Interviewer: The target is small ribosomal subunit protein uS7, from a candidate phyla bacterium, and the starting design is a 91-residue minibinder.

Target sequence: MKKSIYLAVTNESNIADLRIKLVNHVMRQGKKSIAQCIVNDAFSMIEKKHGKNAEEVFRRALDQVFPRLEVSSRRVGGANYQIPKEISPRRRVFLGMKWLLDAARSRKGKPMAARLADEIIAAANNEGAAVKKKEDIHKMAEANRAFAHFARF

Starting design: SEELEELLEILYELQDLLFETYMKLMKKLFKTGKRIMKKLAGKSKKVRRRVRRIIRRAIKKLFEEYQETFQEIEEAKKEVEEAIAAEDDDD

Predicted structure:
């Protein structure tokens, strides 16, 4: 069980740092104040809609989106294999933030703050494109583990 | 469009089905292989080695087909997502 790893990455003491990282991921062309406004507006929308601390909703979203495993390609005997690999805490944060924002940007017909709020809420409920991306990566990692186990036949 | 978004949902469902089917078939192939090898316990080492090799090849081929199909579904999802994005640009 990897629960302690999740707690170390998304615990209460580092959630403010993760919010700052979210601002940096939203930022374009060095315009941090615009990115900060987008994130602040998104968090305000979350509080208005759910009546809860937006940082706690954000923590739950990150718990769902941060991957534990990824695969790396390896060529063995003329075939390409996807080899499961545990992900460092820094890369987990990078991938999770990237997927969260990619998913938010793919939403339609809303200002970016609203898209971001919707995706964070969805991810907190274990839904949305960012969570589905993490699940797909984990499915490939699990398939590779099963192969490694059964190939010892 | 609603048709494209429905297609995207179908592709996600297909990927889940692929994963579940692969895991189920891999477990069944392994269990069946073990049963076969147990039946061969009194046979020559040459026969047992040949049968084991065939079973290992089947396990490897099943995994390779899963990987290829998974990648094809991922590419299809990307194409549908891009088409949906192109519709928004027309608005």
């Amino acid at each position: 069980m990897k629960k302690s790893i999740y707690l170390a990455v998304t615990n209460e003491s580092n959630i403010a740092d993760l919010r700052i990282k979210l601002v940096n991921h939203v930022m374009r062309q060095g315009k941090k104040s615009i990115a900060q406004c987008i994130v602040n507006d998104a968090f305000s929308m979350i509080e208005k809609k759910h009546g809860k601390n937006a940082e706690e909703v954000f923590r739950r979203a990150l718990d769902q989106v941060f991957p534990r495993l990824e695969v790396s390609s390896r060529r063995v005997g003329g075939a390409n294999y996807q080899i499961p690999k545990e992900i460092s805490p820094r890369r987990r944060v990078f991938l999770g933030m990237k997927w969260l924002l990619d998913a938010a940007r793919s939403r339609k017909g809303k200002p970016m703050a609203a898209r971001l709020a919707d995706e964070i809420i969805a991810a907190a409920n274990n839904e949305g494109a960012a969570v589905k991306k993490k699940e797909d990566i984990h499915k490939m990692a699990e398939a590779n583990r099963a192969f490694a186990h059964f190939a010892r036949f | 469009s609603e048709e494209l978004e429905e297609l995207l949902e179908i592709l996600y469902e297909l990927q889940d089905l692929l994963f579940e089917t692969y895991m189920k078939l891999m477990k069944k192939l392994f269990k069946t292989g073990k049963r076969i090898m147990k039946k061969l316990a009194g046979k020559s080492k040459k026969v047992r080695r040949r049968v084991r090799r065939i079973i290992r090849r089947a396990i490897k081929k099943l995994f390779e087909e899963y990987q290829e199909t998974f990648q094809e579904i991922e590419e299809a999802k990307k194409e549908v997502e891009e088409a949906i994005a192109a519709e928004d640009d027309d608005d």

How does the design sit?

Designer: It lays two helices along the target. At one end, the binder's Met26, Phe30 and Ile59 gather around the target's Phe147, Phe150 and Phe153. In the middle, binder aromatics cover a target helix, flanked by salt bridges to the target's Asp136 and Lys139. The other end reaches the target loop carrying Lys108. All structures and binding effects here are predictions from evaluating modelled interfaces, not measurements.

Interviewer: The first trial makes Glu5→Gln in helix 1 and Glu81→Met in helix 2. What happens?

Designer: The pair outperforms the starting design in silico. Gln5 trades a salt bridge with the target's Lys108 for a hydrogen bond to its Ser106 backbone. Met81 rests against the target's Asp102, where glutamate had no steady contact. Removing an acid near that aspartate may help. This becomes the current lead.

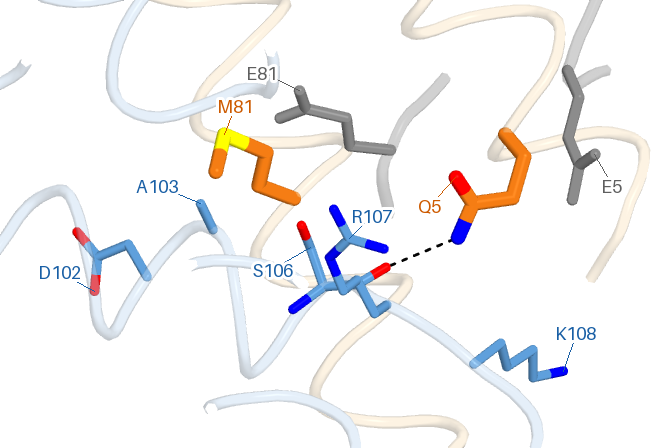
Glu5→Gln and Glu81→Met near the target's Asp102, Ser106 and Lys108, with old side chains gray, new ones orange and target residues blue. Each close-up shows one of several predicted models, with close polar atoms joined by dashes; the description keeps to bonds found in a majority of the models.

Interviewer: What about Tyr22→Gln with Met26→Phe, in helix 1?

Designer: Predicted affinity is far lower. Tyr22 lay against the target's Ala143 and hydrogen-bonded to its backbone, while Met26 met its Phe150. The variant has no reliable modelled placement, so I can't describe new contacts or separate the substitutions.

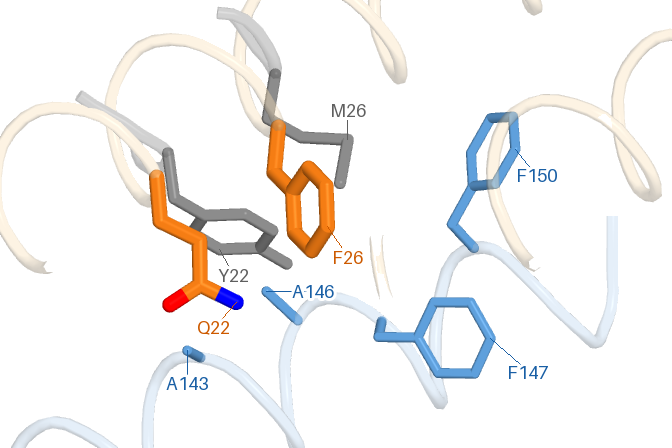
Tyr22→Gln and Met26→Phe with the target's Ala143, Ala146, Phe147 and Phe150.

Interviewer: And Gln5→Arg with Tyr66→Glu?

Designer: Together they are expected to hurt. Arg5 loses the backbone bond to the target's Ser106, and Glu66 only grazes its Met140 and Ala143, which the tyrosine covered. A carboxylate is probably a poor cover for that nonpolar patch.

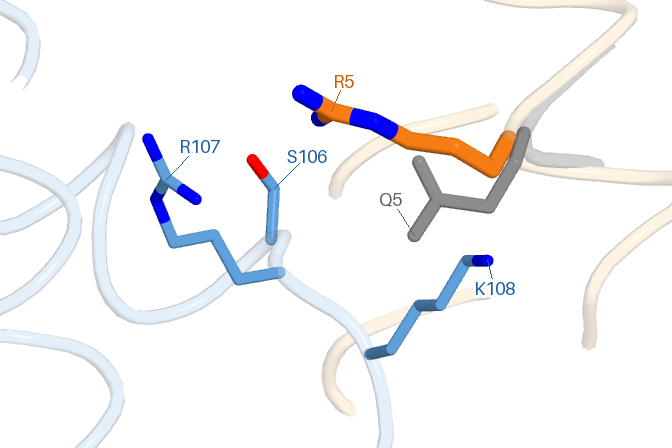
Gln5→Arg beside the target's Ser106, Arg107 and Lys108.

Interviewer: How do Tyr12→Leu and Phe70→Tyr fare?

Designer: They underperform the current lead in silico. Leu12 keeps the target's Lys132 but loses its Ala129. In helix 2, Tyr70 keeps the target's Met140 but loses its Asp136. The binder's Glu64 and Gln67 also let go of the target's Tyr81, so thinner contact overall may be the cost.

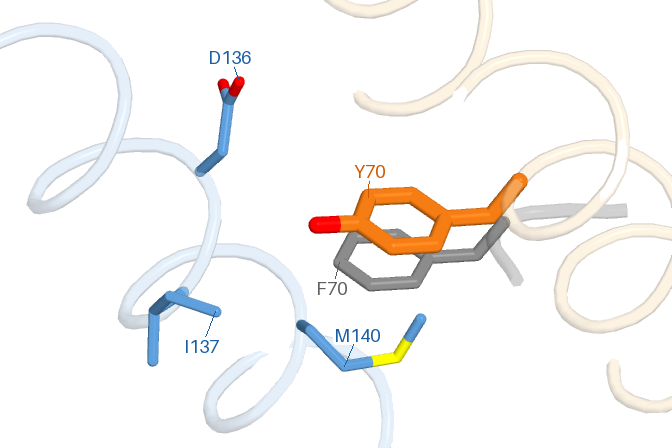
Phe70→Tyr with the target's Asp136, Ile137 and Met140.

Interviewer: Suppose helix 1 takes Gln15→Tyr and Gly33→Trp.

Designer: That is expected to be a much weaker binder. Tyr15 adds the target's Lys139 to an existing contact with its Asp136, while Trp33, like the glycine, hardly reaches the target. The binder's Gln5 loses its backbone bond and Lys27 leaves the target's Phe150. The added bulk may shift the helix.

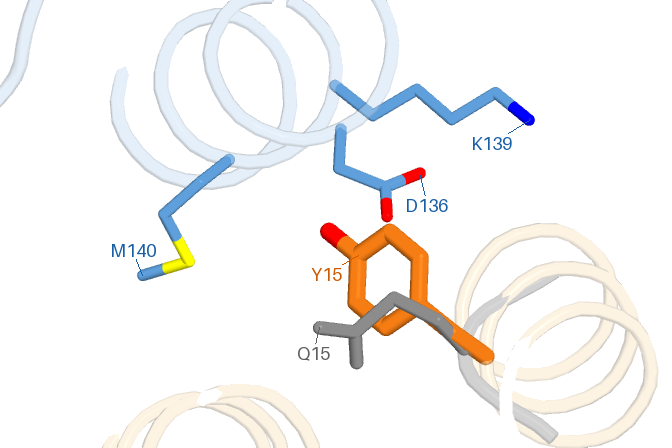
Gln15→Tyr near the target's Asp136, Lys139 and Met140.

Interviewer: What comes of Phe30→Ile and Asp88→Tyr, at opposite ends of the interface?

Designer: Predicted affinity is lower. Phe30 lay against the target's Phe150 and Phe153, but Ile30 makes only glancing contact, and the binder's Met26 and Lys27 lose Phe150 too. Tyr88 gives up a salt bridge with the target's Arg115 to lean on its Lys108 and Gly109. Being hydrophobic may not suffice at position 30.

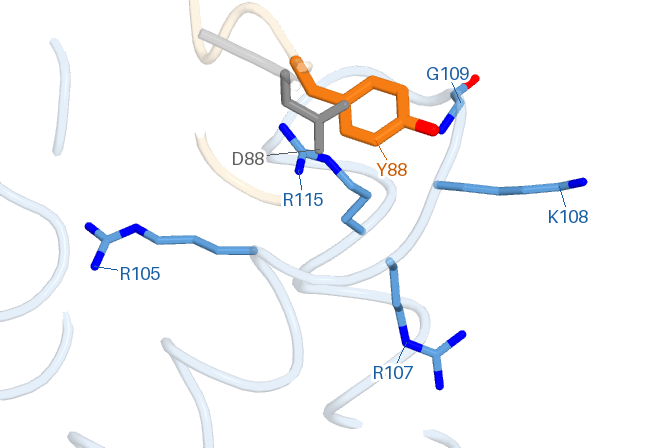
Asp88→Tyr beside the target's Arg105 to Gly109 and Arg115.

Interviewer: And Met26→Ala with Phe30→Arg?

Designer: In silico, this underperforms by a wide margin. Ala26 still touches the target's Phe150, and Arg30 meets its His149 and Phe150 but not its Phe153. Shrinking one side chain and charging another plausibly weakens the nonpolar cluster.

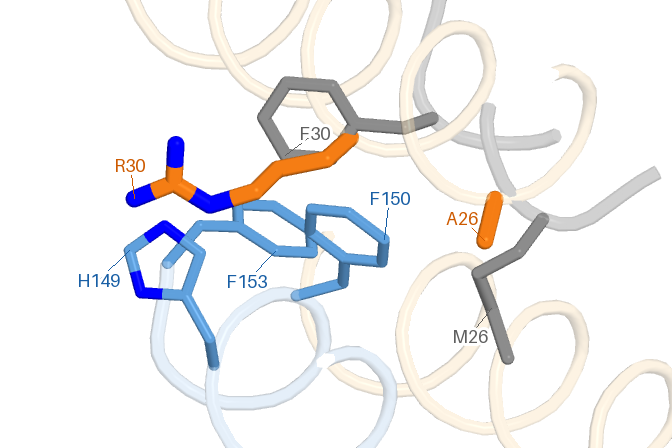
Met26→Ala and Phe30→Arg with the target's His149, Phe150 and Phe153.

Interviewer: What do Tyr12→Gln and Asp88→Asn do?

Designer: They are expected to make a stronger binder. Gln12 stays against the target's Lys132 and adds a hydrogen bond to its Asp136. Asn88 exchanges the salt bridge with the target's Arg115 for simple contact, and hydrogen-bonds to the target backbone at Arg105, Arg107 and Gly109. Amides can donate hydrogen bonds as well as accept them, which may suit both sites. The current lead now carries these alongside Gln5 and Met81.

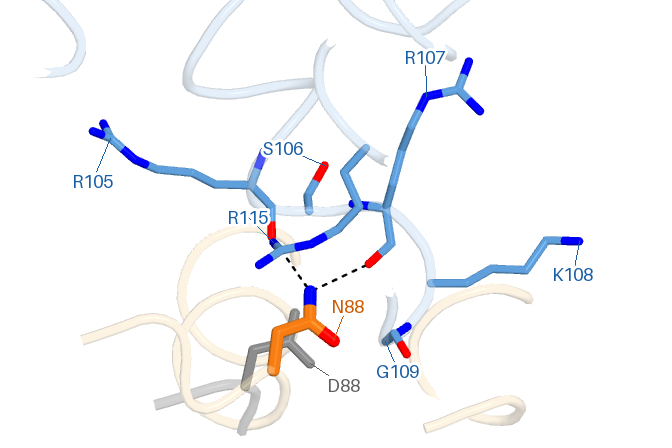
Asp88→Asn with the target's Arg105, Arg107, Gly109 and Arg115.

Interviewer: Next come Phe63→Tyr and Ile84→Asp, in helix 2.

Designer: The combination is expected to hurt. Tyr63 keeps the ring's contacts and adds hydrogen bonds to the target's Asn144 and Gln82 backbone. But Asp84 loses isoleucine's contact with the target's Ser106, and the binder's Gln5 and Met81 release that serine too. Those losses may outweigh the new bonds.

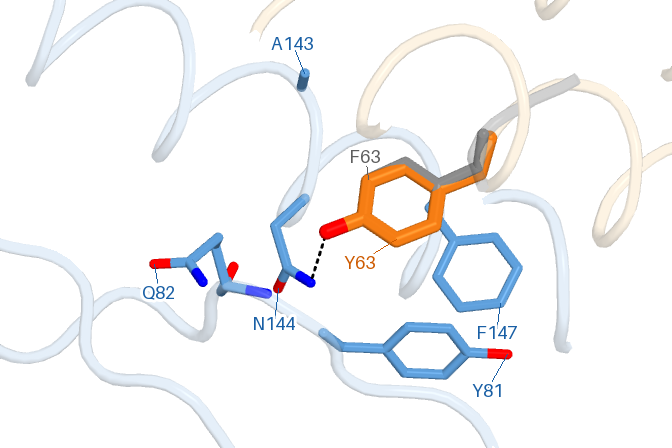
Phe63→Tyr among the target's Tyr81, Gln82, Asn144 and Phe147.

Interviewer: How about Glu64→Trp with Lys77→Tyr?

Designer: This variant underperforms in silico. Glu64 hydrogen-bonded to the target's Tyr81, and Lys77 formed a salt bridge with its Asp136. The new rings merely brush the target's Asn80 and Ala129, apparently giving little in return for those polar pairings.

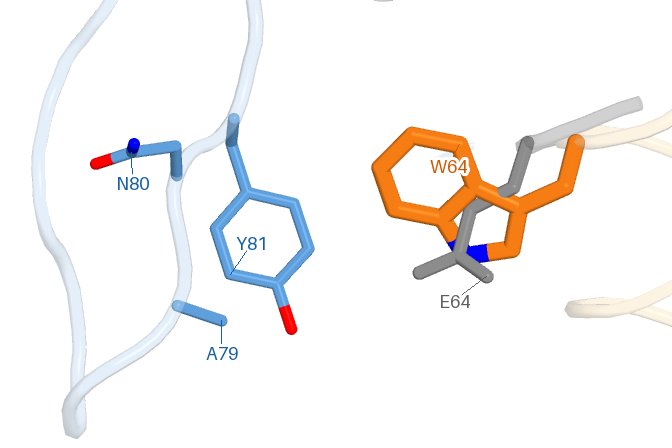
Glu64→Trp near the target's Ala79, Asn80 and Tyr81.

Interviewer: And two lysines, Phe30→Lys and Glu74→Lys?

Designer: Predicted affinity falls sharply. Lys30 keeps the target's Phe150 but loses its Phe153, as arginine did. Glu74 had a salt bridge with the target's Lys133, though it sat near its Asp136. Lys74 instead brings a like charge close to Lys133. Lost aromatic contact and repulsion could both contribute.

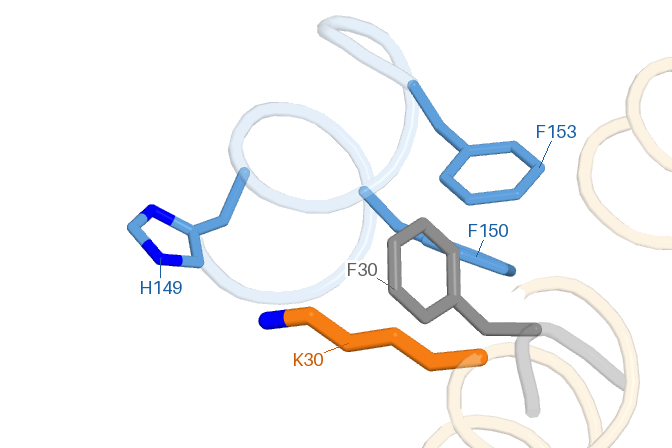
Phe30→Lys with the target's His149, Phe150 and Phe153.

Interviewer: What if Gln5→Glu and Met81→Glu restore the original residues?

Designer: Expect a far weaker binder than the current lead, going by the predictions. Glu5 regains the salt bridge with the target's Lys108 but drops the bond to its Ser106. Glu81 loses methionine's contacts with the target's Asp102 and Ser106. This agrees with the first trial, though the two positions again change together.

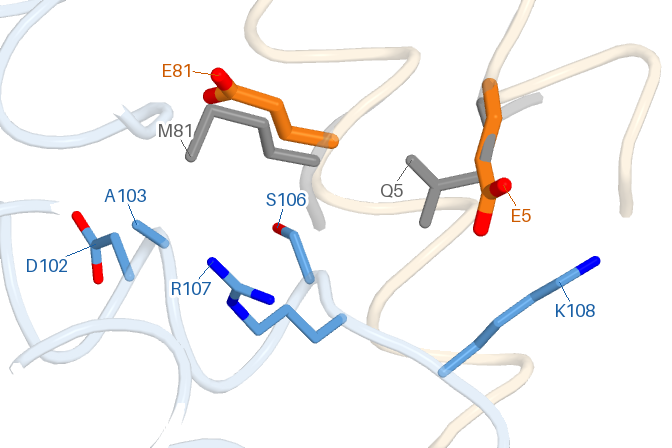
Gln5→Glu and Met81→Glu near the target's Asp102, Ser106 and Lys108.

Interviewer: What is the result of Met26→Asn with Lys77→Glu?

Designer: They are expected to hurt badly. The short, polar Asn26 loses the target's Phe150. Glu77 turns a salt bridge with the target's Asp136 into a meeting of like charges, and the binder's Gln12 loses its bond to that aspartate. Both sites seem chemically mismatched.

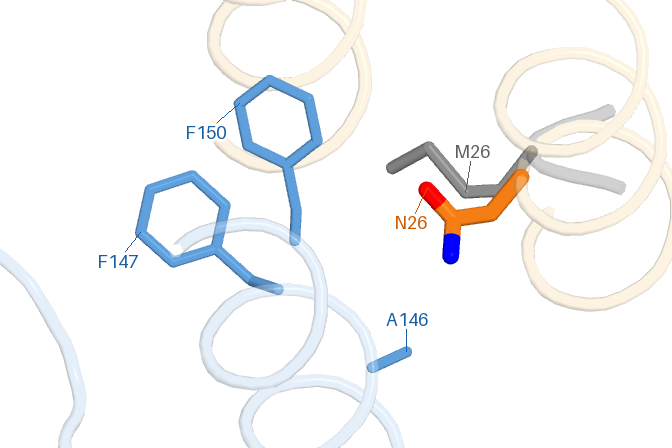
Met26→Asn with the target's Ala146, Phe147 and Phe150.

Interviewer: And Ile59→Arg with Ile84→Val?

Designer: Predicted affinity is much lower. Ile59 nestled among the target's Phe147, Phe150 and Phe153. Arg59 hydrogen-bonds to the Phe150 backbone but loses Phe147 and Phe153. Since Val84 keeps isoleucine's contact with the target's Ser106, I suspect the charge in the aromatic cluster, though it isn't tested alone.

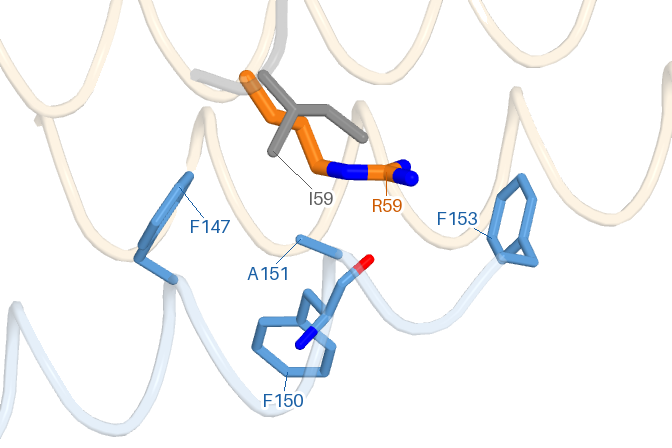
Ile59→Arg among the target's Phe147, Phe150, Ala151 and Phe153.

Interviewer: What about Phe19→Glu and Lys34→Tyr, in helix 1?

Designer: They underperform heavily in silico. Phe19 spanned the target's Lys139 and Glu142, whereas Glu19 touches only the lysine, without a salt bridge. Tyr34 scarcely reaches the target's Phe153, which Lys34 lay against. Charged side chains have nonpolar stems, and contacts involving those stems may matter at both sites.

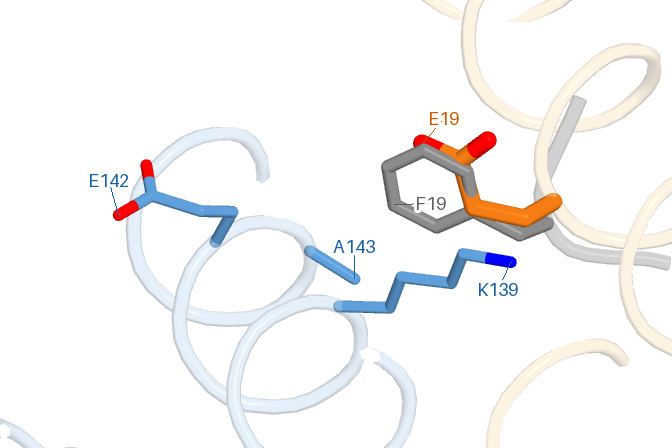
Phe19→Glu beside the target's Lys139, Glu142 and Ala143.

Interviewer: How do Met81→Asn and Ala85→Gln compare?

Designer: Predicted affinity is essentially unchanged. Asn81 replaces methionine's contacts with a hydrogen bond to the target's Ser106. Gln85 keeps alanine's contact with the target's Arg105 and bonds to its Ser106 and Asp102 backbone, while the binder's Asn88 leaves the target's Arg115. Gains and losses seem to balance, and the current lead keeps Met81 and Ala85.

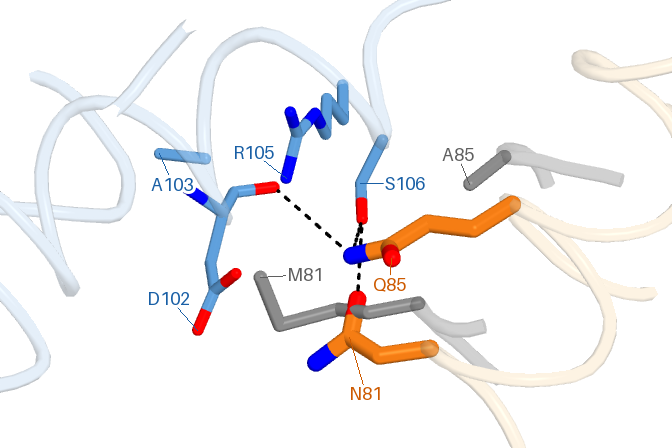
Met81→Asn and Ala85→Gln with the target's Asp102, Arg105 and Ser106.

Interviewer: And Gln15→Leu with Glu74→Thr?

Designer: The pair is expected to help. Leu15 settles against the target's Asp136, which glutamine by now only skimmed. Thr74 gives up the salt bridge with the target's Lys133 but removes a negative charge near Asp136. The binder's Ile59 and Phe63 also gain the target's Ala151 and Ala143, respectively. Closer fit and less repulsion may both contribute, and both substitutions enter the current lead.

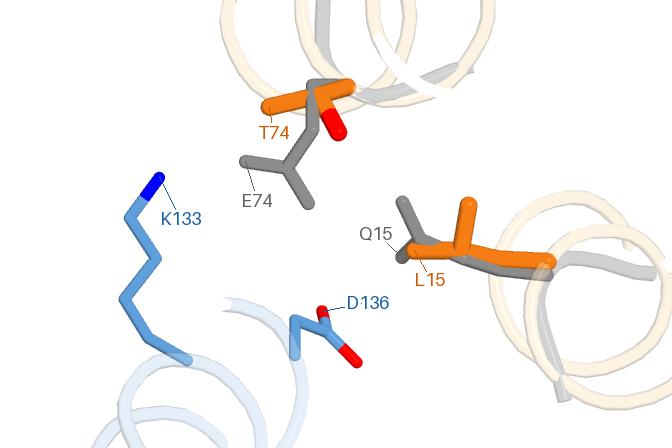
Gln15→Leu and Glu74→Thr near the target's Lys133 and Asp136.

Interviewer: Which design comes out best overall?

Designer: That one, carrying Glu5→Gln, Tyr12→Gln, Gln15→Leu, Glu74→Thr, Glu81→Met and Asp88→Asn. It far outperforms the starting design in silico, and its interface is predicted with confidence.

Final design: SEELQELLEILQELLDLLFETYMKLMKKLFKTGKRIMKKLAGKSKKVRRRVRRIIRRAIKKLFEEYQETFQEITEAKKEVMEAIAAENDDD

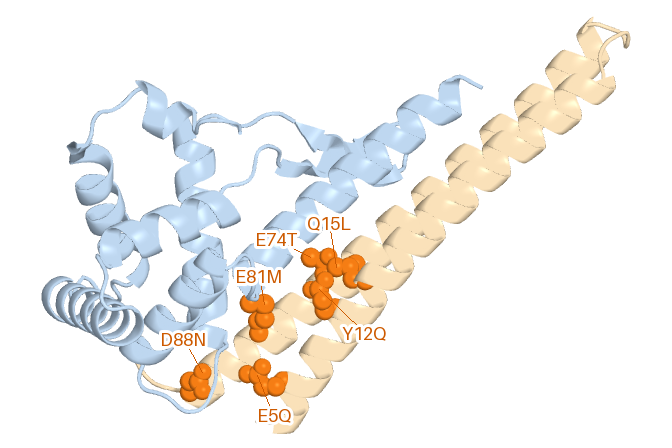
The final complex, with the target pale blue, the binder pale orange and side chains that differ from the start as orange spheres.

Interviewer: So what does this target want from a binder?

Designer: Substitutions came in pairs, so individual preferences are inferences. The predictions favor keeping the binder's Met26, Phe30 and Ile59 around the target's Phe147, Phe150 and Phe153, with the aromatics Phe19, Tyr22, Phe63, Tyr66 and Phe70 along the adjoining helical surface.

Around the target's Asp136, they favor the binder's Lys77 for a salt bridge, Gln12 for a hydrogen bond, Leu15 for close contact and a neutral Thr74. Along the target's stretch from Asp102 to Gly109, they favor amides at binder positions 5 and 88 that bond to backbone, an uncharged residue at 81 and a nonpolar one at 84.

They disfavor charges in the aromatic cluster, acids at binder positions 77 and 81, and bulky rings that displace polar pairings. An extra hydrogen bond or salt bridge seems a poor trade when it costs the surrounding fit.